Client: The target is a VOC domain-containing protein, with this sequence: MKAEDLFHLGIVTETFEQTRDELSSLFGYEWGPEVGGPINVTLPSGDATVDLRCAYSVTAPRVEIVRAVPQSTLWDASRGQGIHHVGYWSDDVAADSAELARHGYVTEATRLGSDGIPFFSFQRSPWGFRIELVSRTAKTGLEQCWATPVARQAEVGAKS

My starting design is a 63-residue minibinder: SIEELVYELQKIIANVAYFGAQNDPEQVEKYVKKFVEVAKELLEAGGEEELKELIKRLKEVLQ

A model of the two together, with the target as the first chain:
């Protein structure tokens, strides 16, 4: 992993539309489409299906806003003040996760593609730093997702 | 309206790309099927030119 592979900051919120509109109003963020739906993940408690939904800011530095997931311990906004995680591109999510484990990081979630290769891994340090590792093989497809035209963001404030 | 249906189709295309990037063919298939259903509504509303551009974009995302 490298510092230059940092590509997003993640926020988890119970007030998705309000948080998005506030960040737009205060900082001028513009948002790509909301994406997501039910996904299979491996959690410390076992395998689960989670309805994970998010949107990314259109330009760097990217912010991801994630809808809080009911009854989730990872995607929980009960203490949702500020940054939930930092996202890094990874050339080998499994290998990078193993290196983090040697430094005391604990895996909080893993999502596999249909080929059994990890797409993402959430890792938490002993001192509370949460990292999302995202496979670089997904970078082109995610960039296509962010580049998908949307007609209008009607909830962005300040338009007359 | 045509505008609302175009917006919905744009979100569906984004989800096809999102789940394609995750190598989740079941979710890709689900959203492609949703695209077809909403595309029929757009055609019925008279949005043929809009749909041509959306189909072009969907093809690009599916590559």
């Amino acid at each position: 992993m490298k510092a230059e592979d940092l590509f997003h900051l993640g926020i988890v919120t119970e007030t998705f539309e309000q948080t998005r509109d506030e960040l737009s109003s205060l900082f001028g963020y513009e948002w790509g489409p909301e994406v997501g739906g039910p996904i299979n993940v491996t959690l410390p408690s076992g395998d689960a299906t989670v309805d994970l939904r998010c949107a990314y800011s259109v330009t760097a530095p990217r912010v991801e806003i994630v809808r809080a997931v009911p009854q989730s311990t990872l995607w929980d906004a009960s203490r949702g003040q500020g940054i939930h995680h930092v996202g890094y591109w990874s050339d080998d999510v499994a290998a990078d996760s193993a290196e983090l484990a040697r430094h005391g990081y604990v895996t909080e979630a893993t999502r596999l593609g249909s080929d059994g290769i990890p797409f993402f891994s959430f890792q938490r340090s002993p001192w509370g730093f949460r990292i999302e590792l995202v496979s670089r093989t997904a970078k082109t497809g995610l960039e296509q997702c962010w580049a998908t035209p949307v007609a209008r963001q009607a909830e962005v404030g300040a338009k007359s | 309206s045509i505008e609302e249906l175009v917006y919905e189709l744009q979100k569906i295309i984004a989800n096809v790309a999102y789940f394609g990037a995750q190598n989740d063919p079941e979710q890709v298939e689900k959203y492609v099927k949703k695209f077809v259903e909403v595309a029929k509504e757009l055609l019925e509303a008279g949005g043929e030119e809009e749909l041509k551009e959306l189909i072009k974009r969907l093809k690009e995302v599916l590559q």

Where does it sit?

Consultant: Its first helix lies across the target's stretch from Pro33 to Ile39, a helix around Leu142 and the loop from Thr148 to Ala151. The following turn meets target Arg111 and Ser114. All structures and binding changes here are computed predictions, not laboratory measurements.

Client: For the first round, how would you classify binder Gln10 to Ile with Gln22 to Thr?

Consultant: Detrimental to predicted affinity. Ile10 loses glutamine's packing along the target loop and its hydrogen bond to Ala151's backbone. Thr22 still bonds to target Arg111, but binder Ala14 and Ala17 lose packing. Neither mutation can be blamed alone.

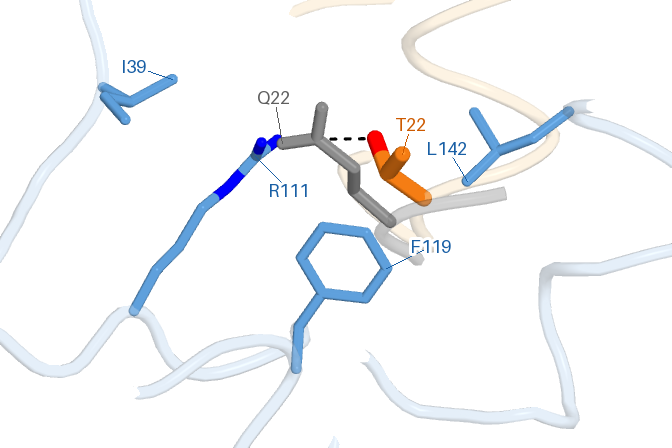
Gln22 to Thr, old side chain gray and new orange, with target Arg111, Phe119 and Leu142 in blue. Only one of the repeated predictions is pictured each time, with dashes for its possible hydrogen bonds; the text counts only contacts that most of the models share.

Client: Is Arg57 to Tyr better, worse or a tie?

Consultant: A predicted tie, so the starting design stays. From the third helix, arginine only grazes the target, whereas tyrosine lies against target Pro149 and hydrogen-bonds to Thr148 and Gln144's backbone. The added contacts bring no evident benefit.

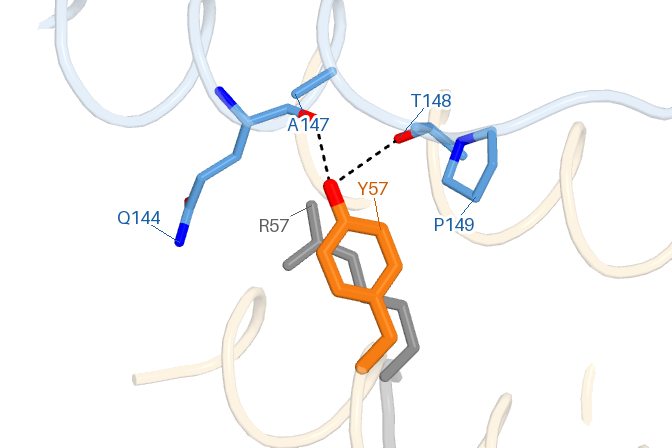
Arg57 to Tyr beside target Gln144, Thr148 and Pro149.

Client: What is your estimate for Tyr7 to Asn with Asn15 to Gln?

Consultant: Binding strengthens, by this estimate, and both first-helix mutations carry forward. Asn7 trades the ring's contact with target Val150 for a hydrogen bond to Ala151's backbone. Gln15, like asparagine, touches target Val35 and bonds to Gly36's backbone. The new bond may help, though neither mutation is tested alone.

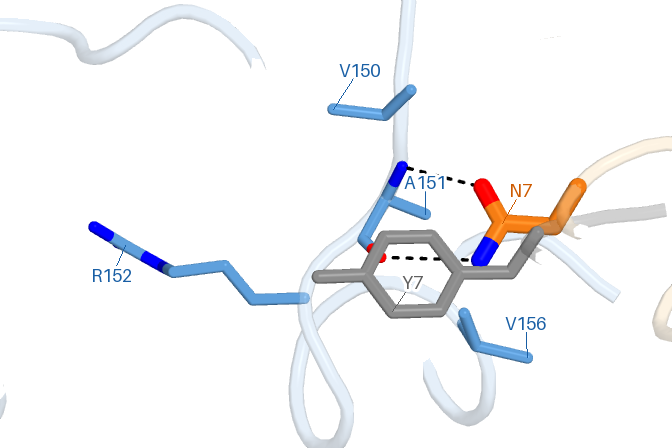
Tyr7 to Asn near target Val150 and Ala151.

Client: Would Phe19 to Ser make binding worse or better?

Consultant: Worse than the best design so far, in the prediction. The ring rests on target Gly36, while serine makes no lasting contact, and binder Tyr18, Gln22 and Asn23 lose interactions too. Glycine leaves its backbone exposed, which probably suits a broad ring.

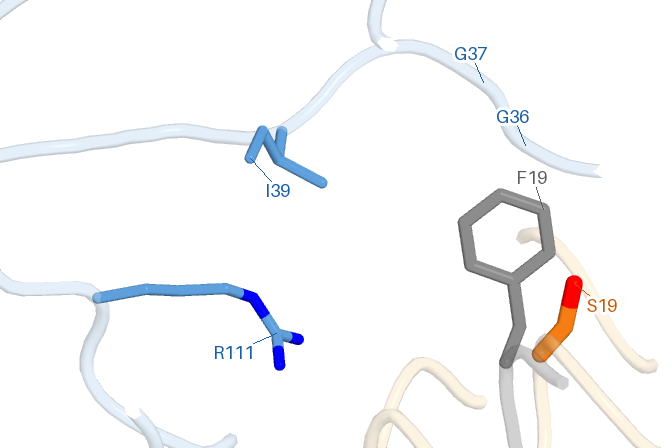
Phe19 to Ser near target Gly36, Gly37 and Ile39.

Client: Does Gln10 to Tyr with Leu43 to Tyr reduce the hold?

Consultant: No, the modelled hold is about the same, and neither is kept. Tyr10 retains contact with target Pro149 and adds Thr148. Position 43, in the binder's second helix, engages the target with neither side chain.

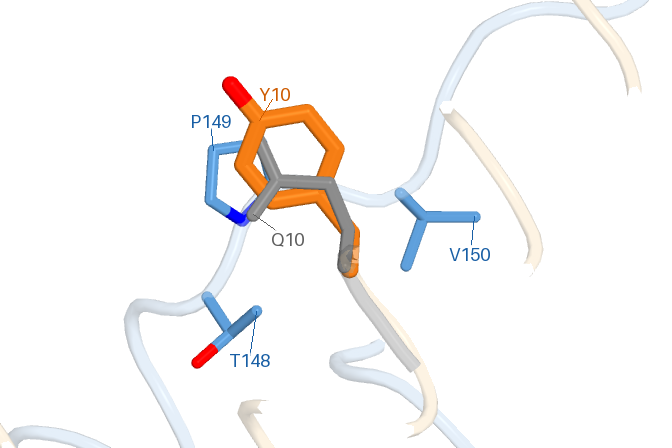
Gln10 to Tyr beside target Thr148, Pro149 and Val150.

Client: How would you classify Glu60 to Lys?

Consultant: Neutral for predicted affinity, so it is dropped. Either residue only brushes target Gln144 from the third helix, which may be why reversing the charge matters little.

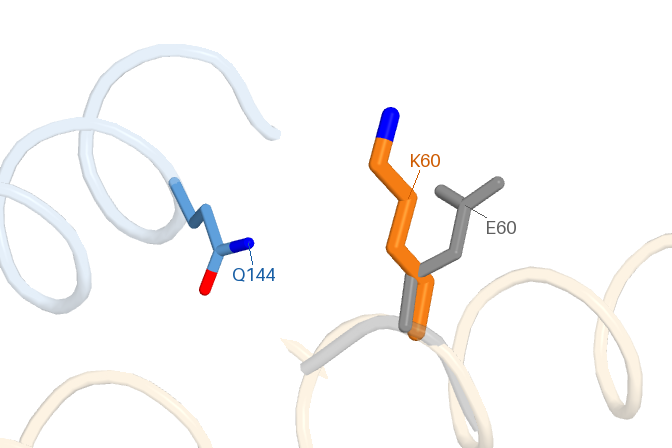
Glu60 to Lys near target Gln144.

Client: Better, worse or tie for Lys11 to His?

Consultant: Better, as computed, giving a new best design so far. Lysine hardly reaches target Val150. Histidine settles against it and hydrogen-bonds to the backbone of target Glu34, while binder Asn7 also gains contact with Val150. A compact polar ring plausibly links these two sides of the site.

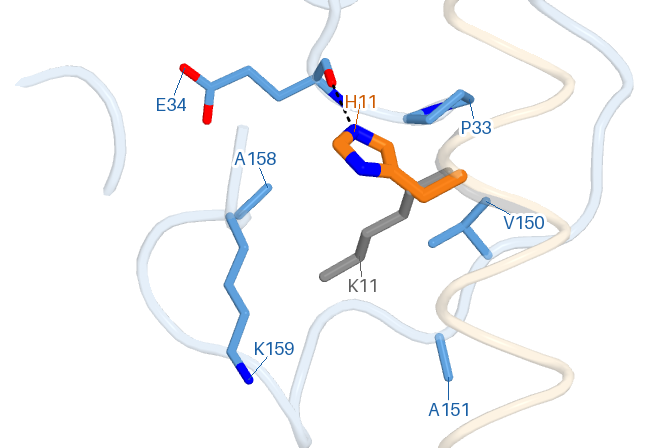
Lys11 to His with target Glu34 and Val150.

Client: Does Lys33 to Asn strengthen, weaken or preserve binding?

Consultant: Preserves it, by this estimate, and lysine stays. Neither residue at this second-helix position has a lasting partner on the target.

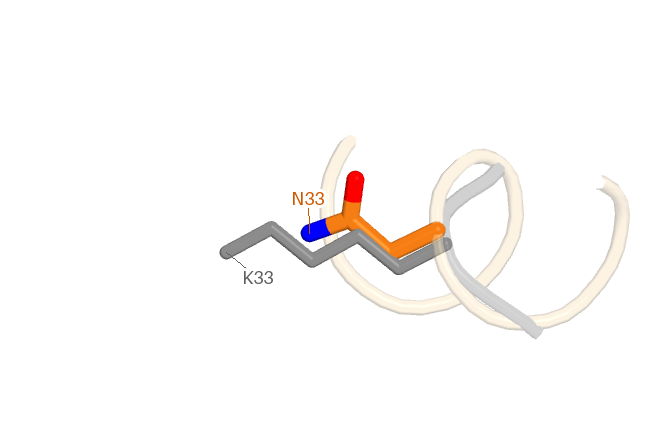
Lys33 to Asn, with no target residue close enough to draw.

Client: Suppose a round combines Gln10 to Tyr and Arg57 to Tyr?

Consultant: Binding is expected to be worse. Tyr10 keeps glutamine's contacts with target Thr148 and Pro149, and Tyr57 newly reaches Pro149. However, binder Asn7 and His11 lose target Val150, and Asn7 loses its bond to Ala151. Two large rings might crowd this loop.

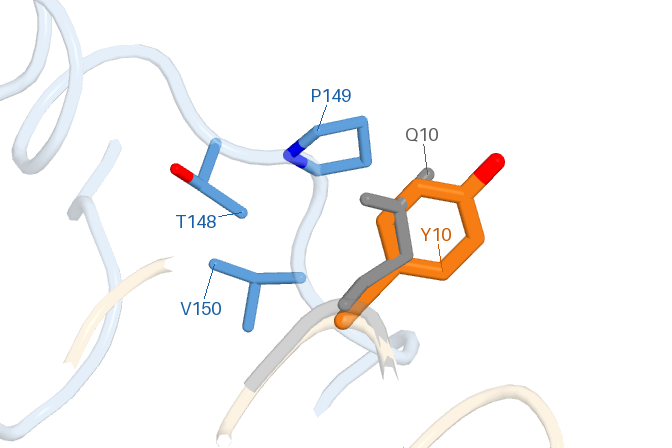
Gln10 to Tyr near target Thr148, Pro149 and Val150.

Client: Does Gln10 to Trp loosen the hold?

Consultant: Yes, the predicted hold is reduced. Tryptophan keeps target Pro149 but gives up Thr148, and the same binder Asn7 and His11 contacts disappear. Its bulky double ring may fit the loop poorly.

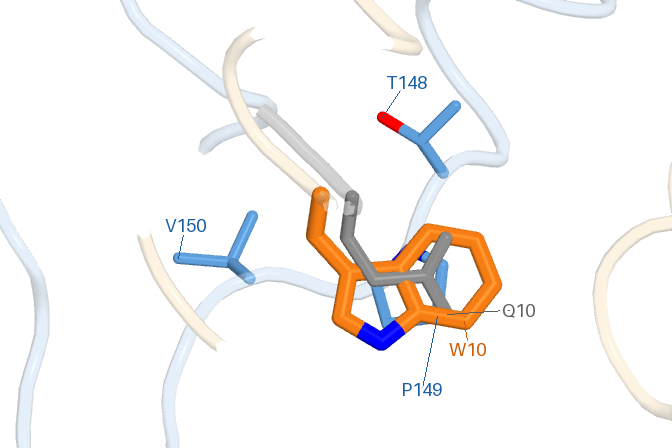
Gln10 to Trp beside target Thr148, Pro149 and Val150.

Client: Is Glu41 to Arg enhancing, neutral or detrimental?

Consultant: Neutral in the prediction, and not adopted. This second-helix position makes no stable contact with the target under either charge.

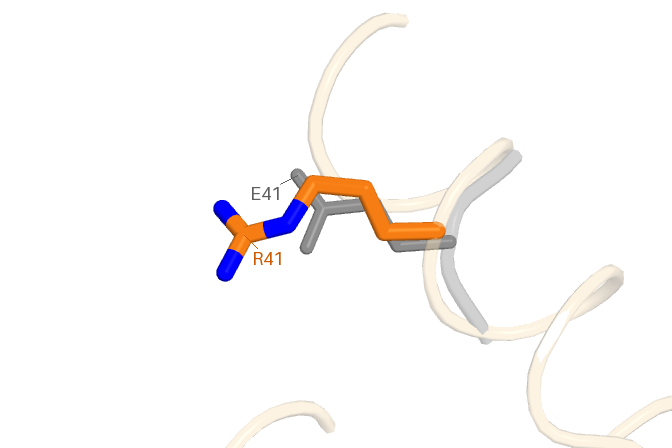
Glu41 to Arg, with no target residue near enough to show.

Client: How would you tag Gln10 to Tyr alone?

Consultant: A computed tie, so glutamine stays. Both residues lie against target Thr148 and Pro149. Those binder Asn7 and His11 contacts vanish here too, so their loss alone cannot explain the setbacks with tryptophan or the paired tyrosines.

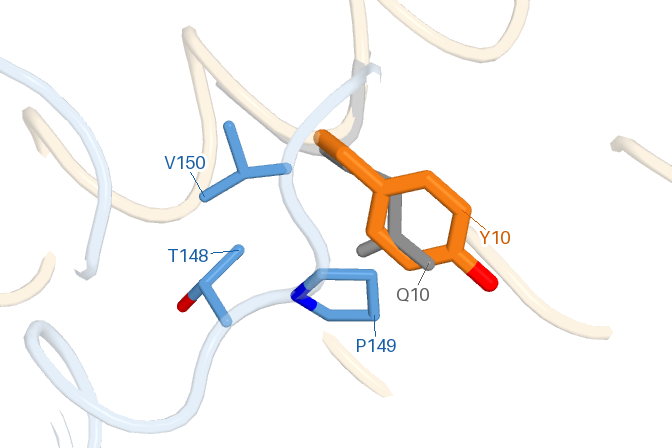
Gln10 to Tyr with target Thr148, Pro149 and Val150.

Client: What is your estimate for His11 to Tyr?

Consultant: Binding is preserved, by this estimate, and histidine stays. Tyrosine keeps the packing against target Val150 without the bond to Glu34. That suggests histidine's advantage over lysine owes more to ring packing than to the hydrogen bond.

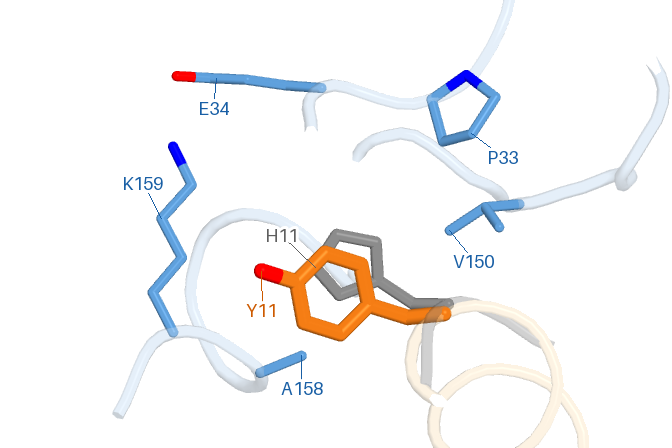
His11 to Tyr near target Glu34 and Val150.

Client: Would Val61 to Asp make a better or worse binder?

Consultant: Worse, as modelled. Both third-helix residues just skim target Gln144, but binder Asn7 loses target Val150 and binder Gln10 loses target Thr148. The direct contact explains little; perhaps a charge replacing a nonpolar side chain unsettles the binder's helices.

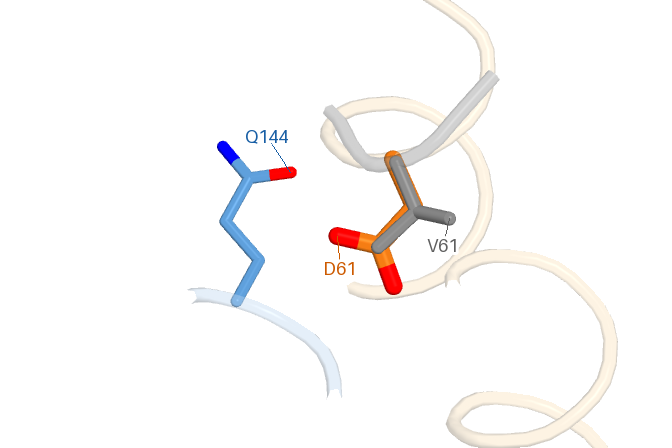
Val61 to Asp near target Gln144.

Client: Does Gln22 to Lys reduce the hold?

Consultant: Yes, the expected hold is weaker. At the first helix's end, lysine still touches target Phe119, but bonds to Arg111 through its backbone instead of its side chain. Binder Asn23 also loses its bond to target Asp115. A positive charge probably suits the neighboring arginine less than a neutral amide does.

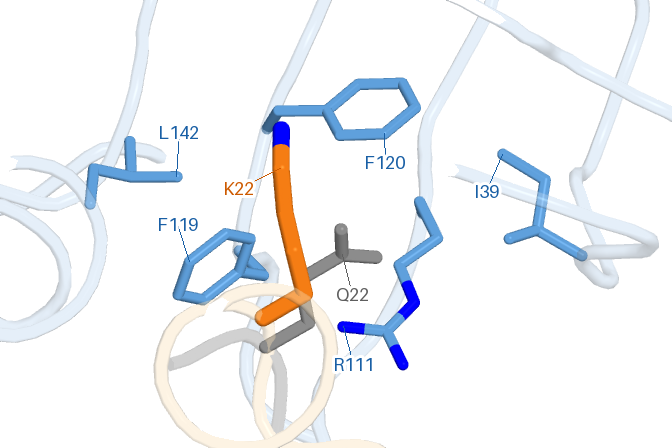
Gln22 to Lys beside target Arg111 and Phe119.

Client: How would you classify Glu4 to Ala, Gln10 to Met, Tyr18 to Asn and Gln27 to His together?

Consultant: Enhancing for predicted affinity, and all are kept. Position 4 has no lasting target contact before or after. Met10 offers a flexible, nonpolar chain to the same target Thr148 and Pro149, and His27 preserves the bond to target Pro38's backbone. The smaller Asn18 keeps target Val35 and Cys145 but releases Gly36, Cys54 and Leu142, while binder Phe19 gains target Ile39. The helix may seat more comfortably, but no single mutation can take the credit.

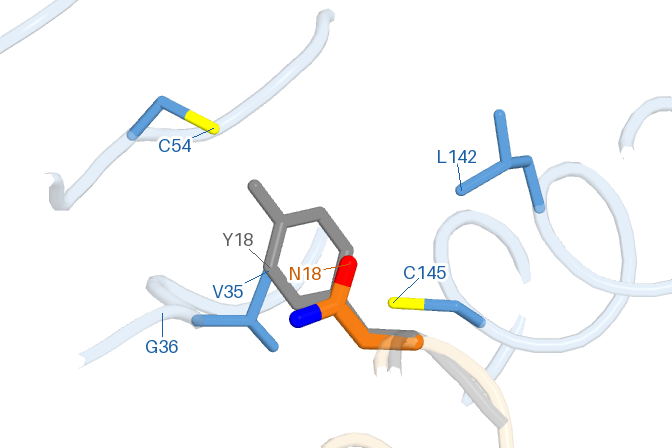
Tyr18 to Asn among target Val35, Gly36, Cys54, Leu142 and Cys145.

Client: Which design is best overall?

Consultant: The one carrying Ala4, Asn7, Met10, His11, Gln15, Asn18 and His27. Its interface is confidently modelled, and its predicted binding is far better than the start's: SIEALVNELMHIIAQVANFGAQNDPEHVEKYVKKFVEVAKELLEAGGEEELKELIKRLKEVLQ

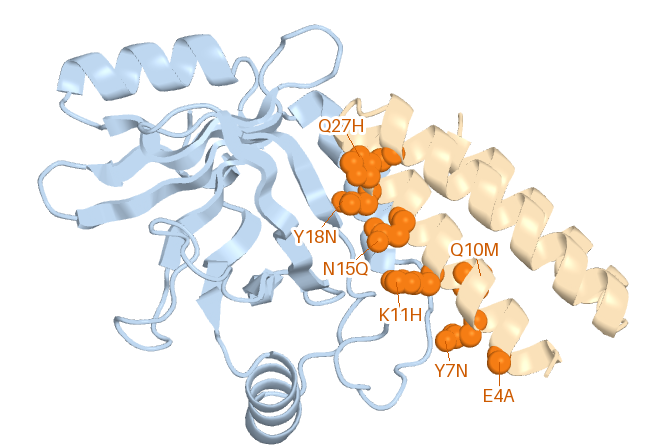
The final complex, with the target pale blue, the binder pale orange and the mutated side chains as orange spheres.

Client: What does this target want from a binder?

Consultant: The predictions favor polar side chains that reach the target's backbone: binder Asn7 to Ala151, Gln15 to Gly36 and His27 to Pro38. They favor rings at binder positions 11 and 19, against target Val150 and Gly36 respectively. Small alanines at 14, 17 and 21 fill the close approaches, with Met10 and Asn18 packing alongside. Around the binder's turn, neutral Gln22 and acidic Asp24 engage target Arg111, while binder Asn23 bonds to target Ser114 and Asp115.

In the binder, the predictions disfavor serine at 19, lysine at 22, aspartate at 61, tryptophan at 10, and tyrosines at both 10 and 57. Changing charges at 33, 41 or 60 offers no expected gain.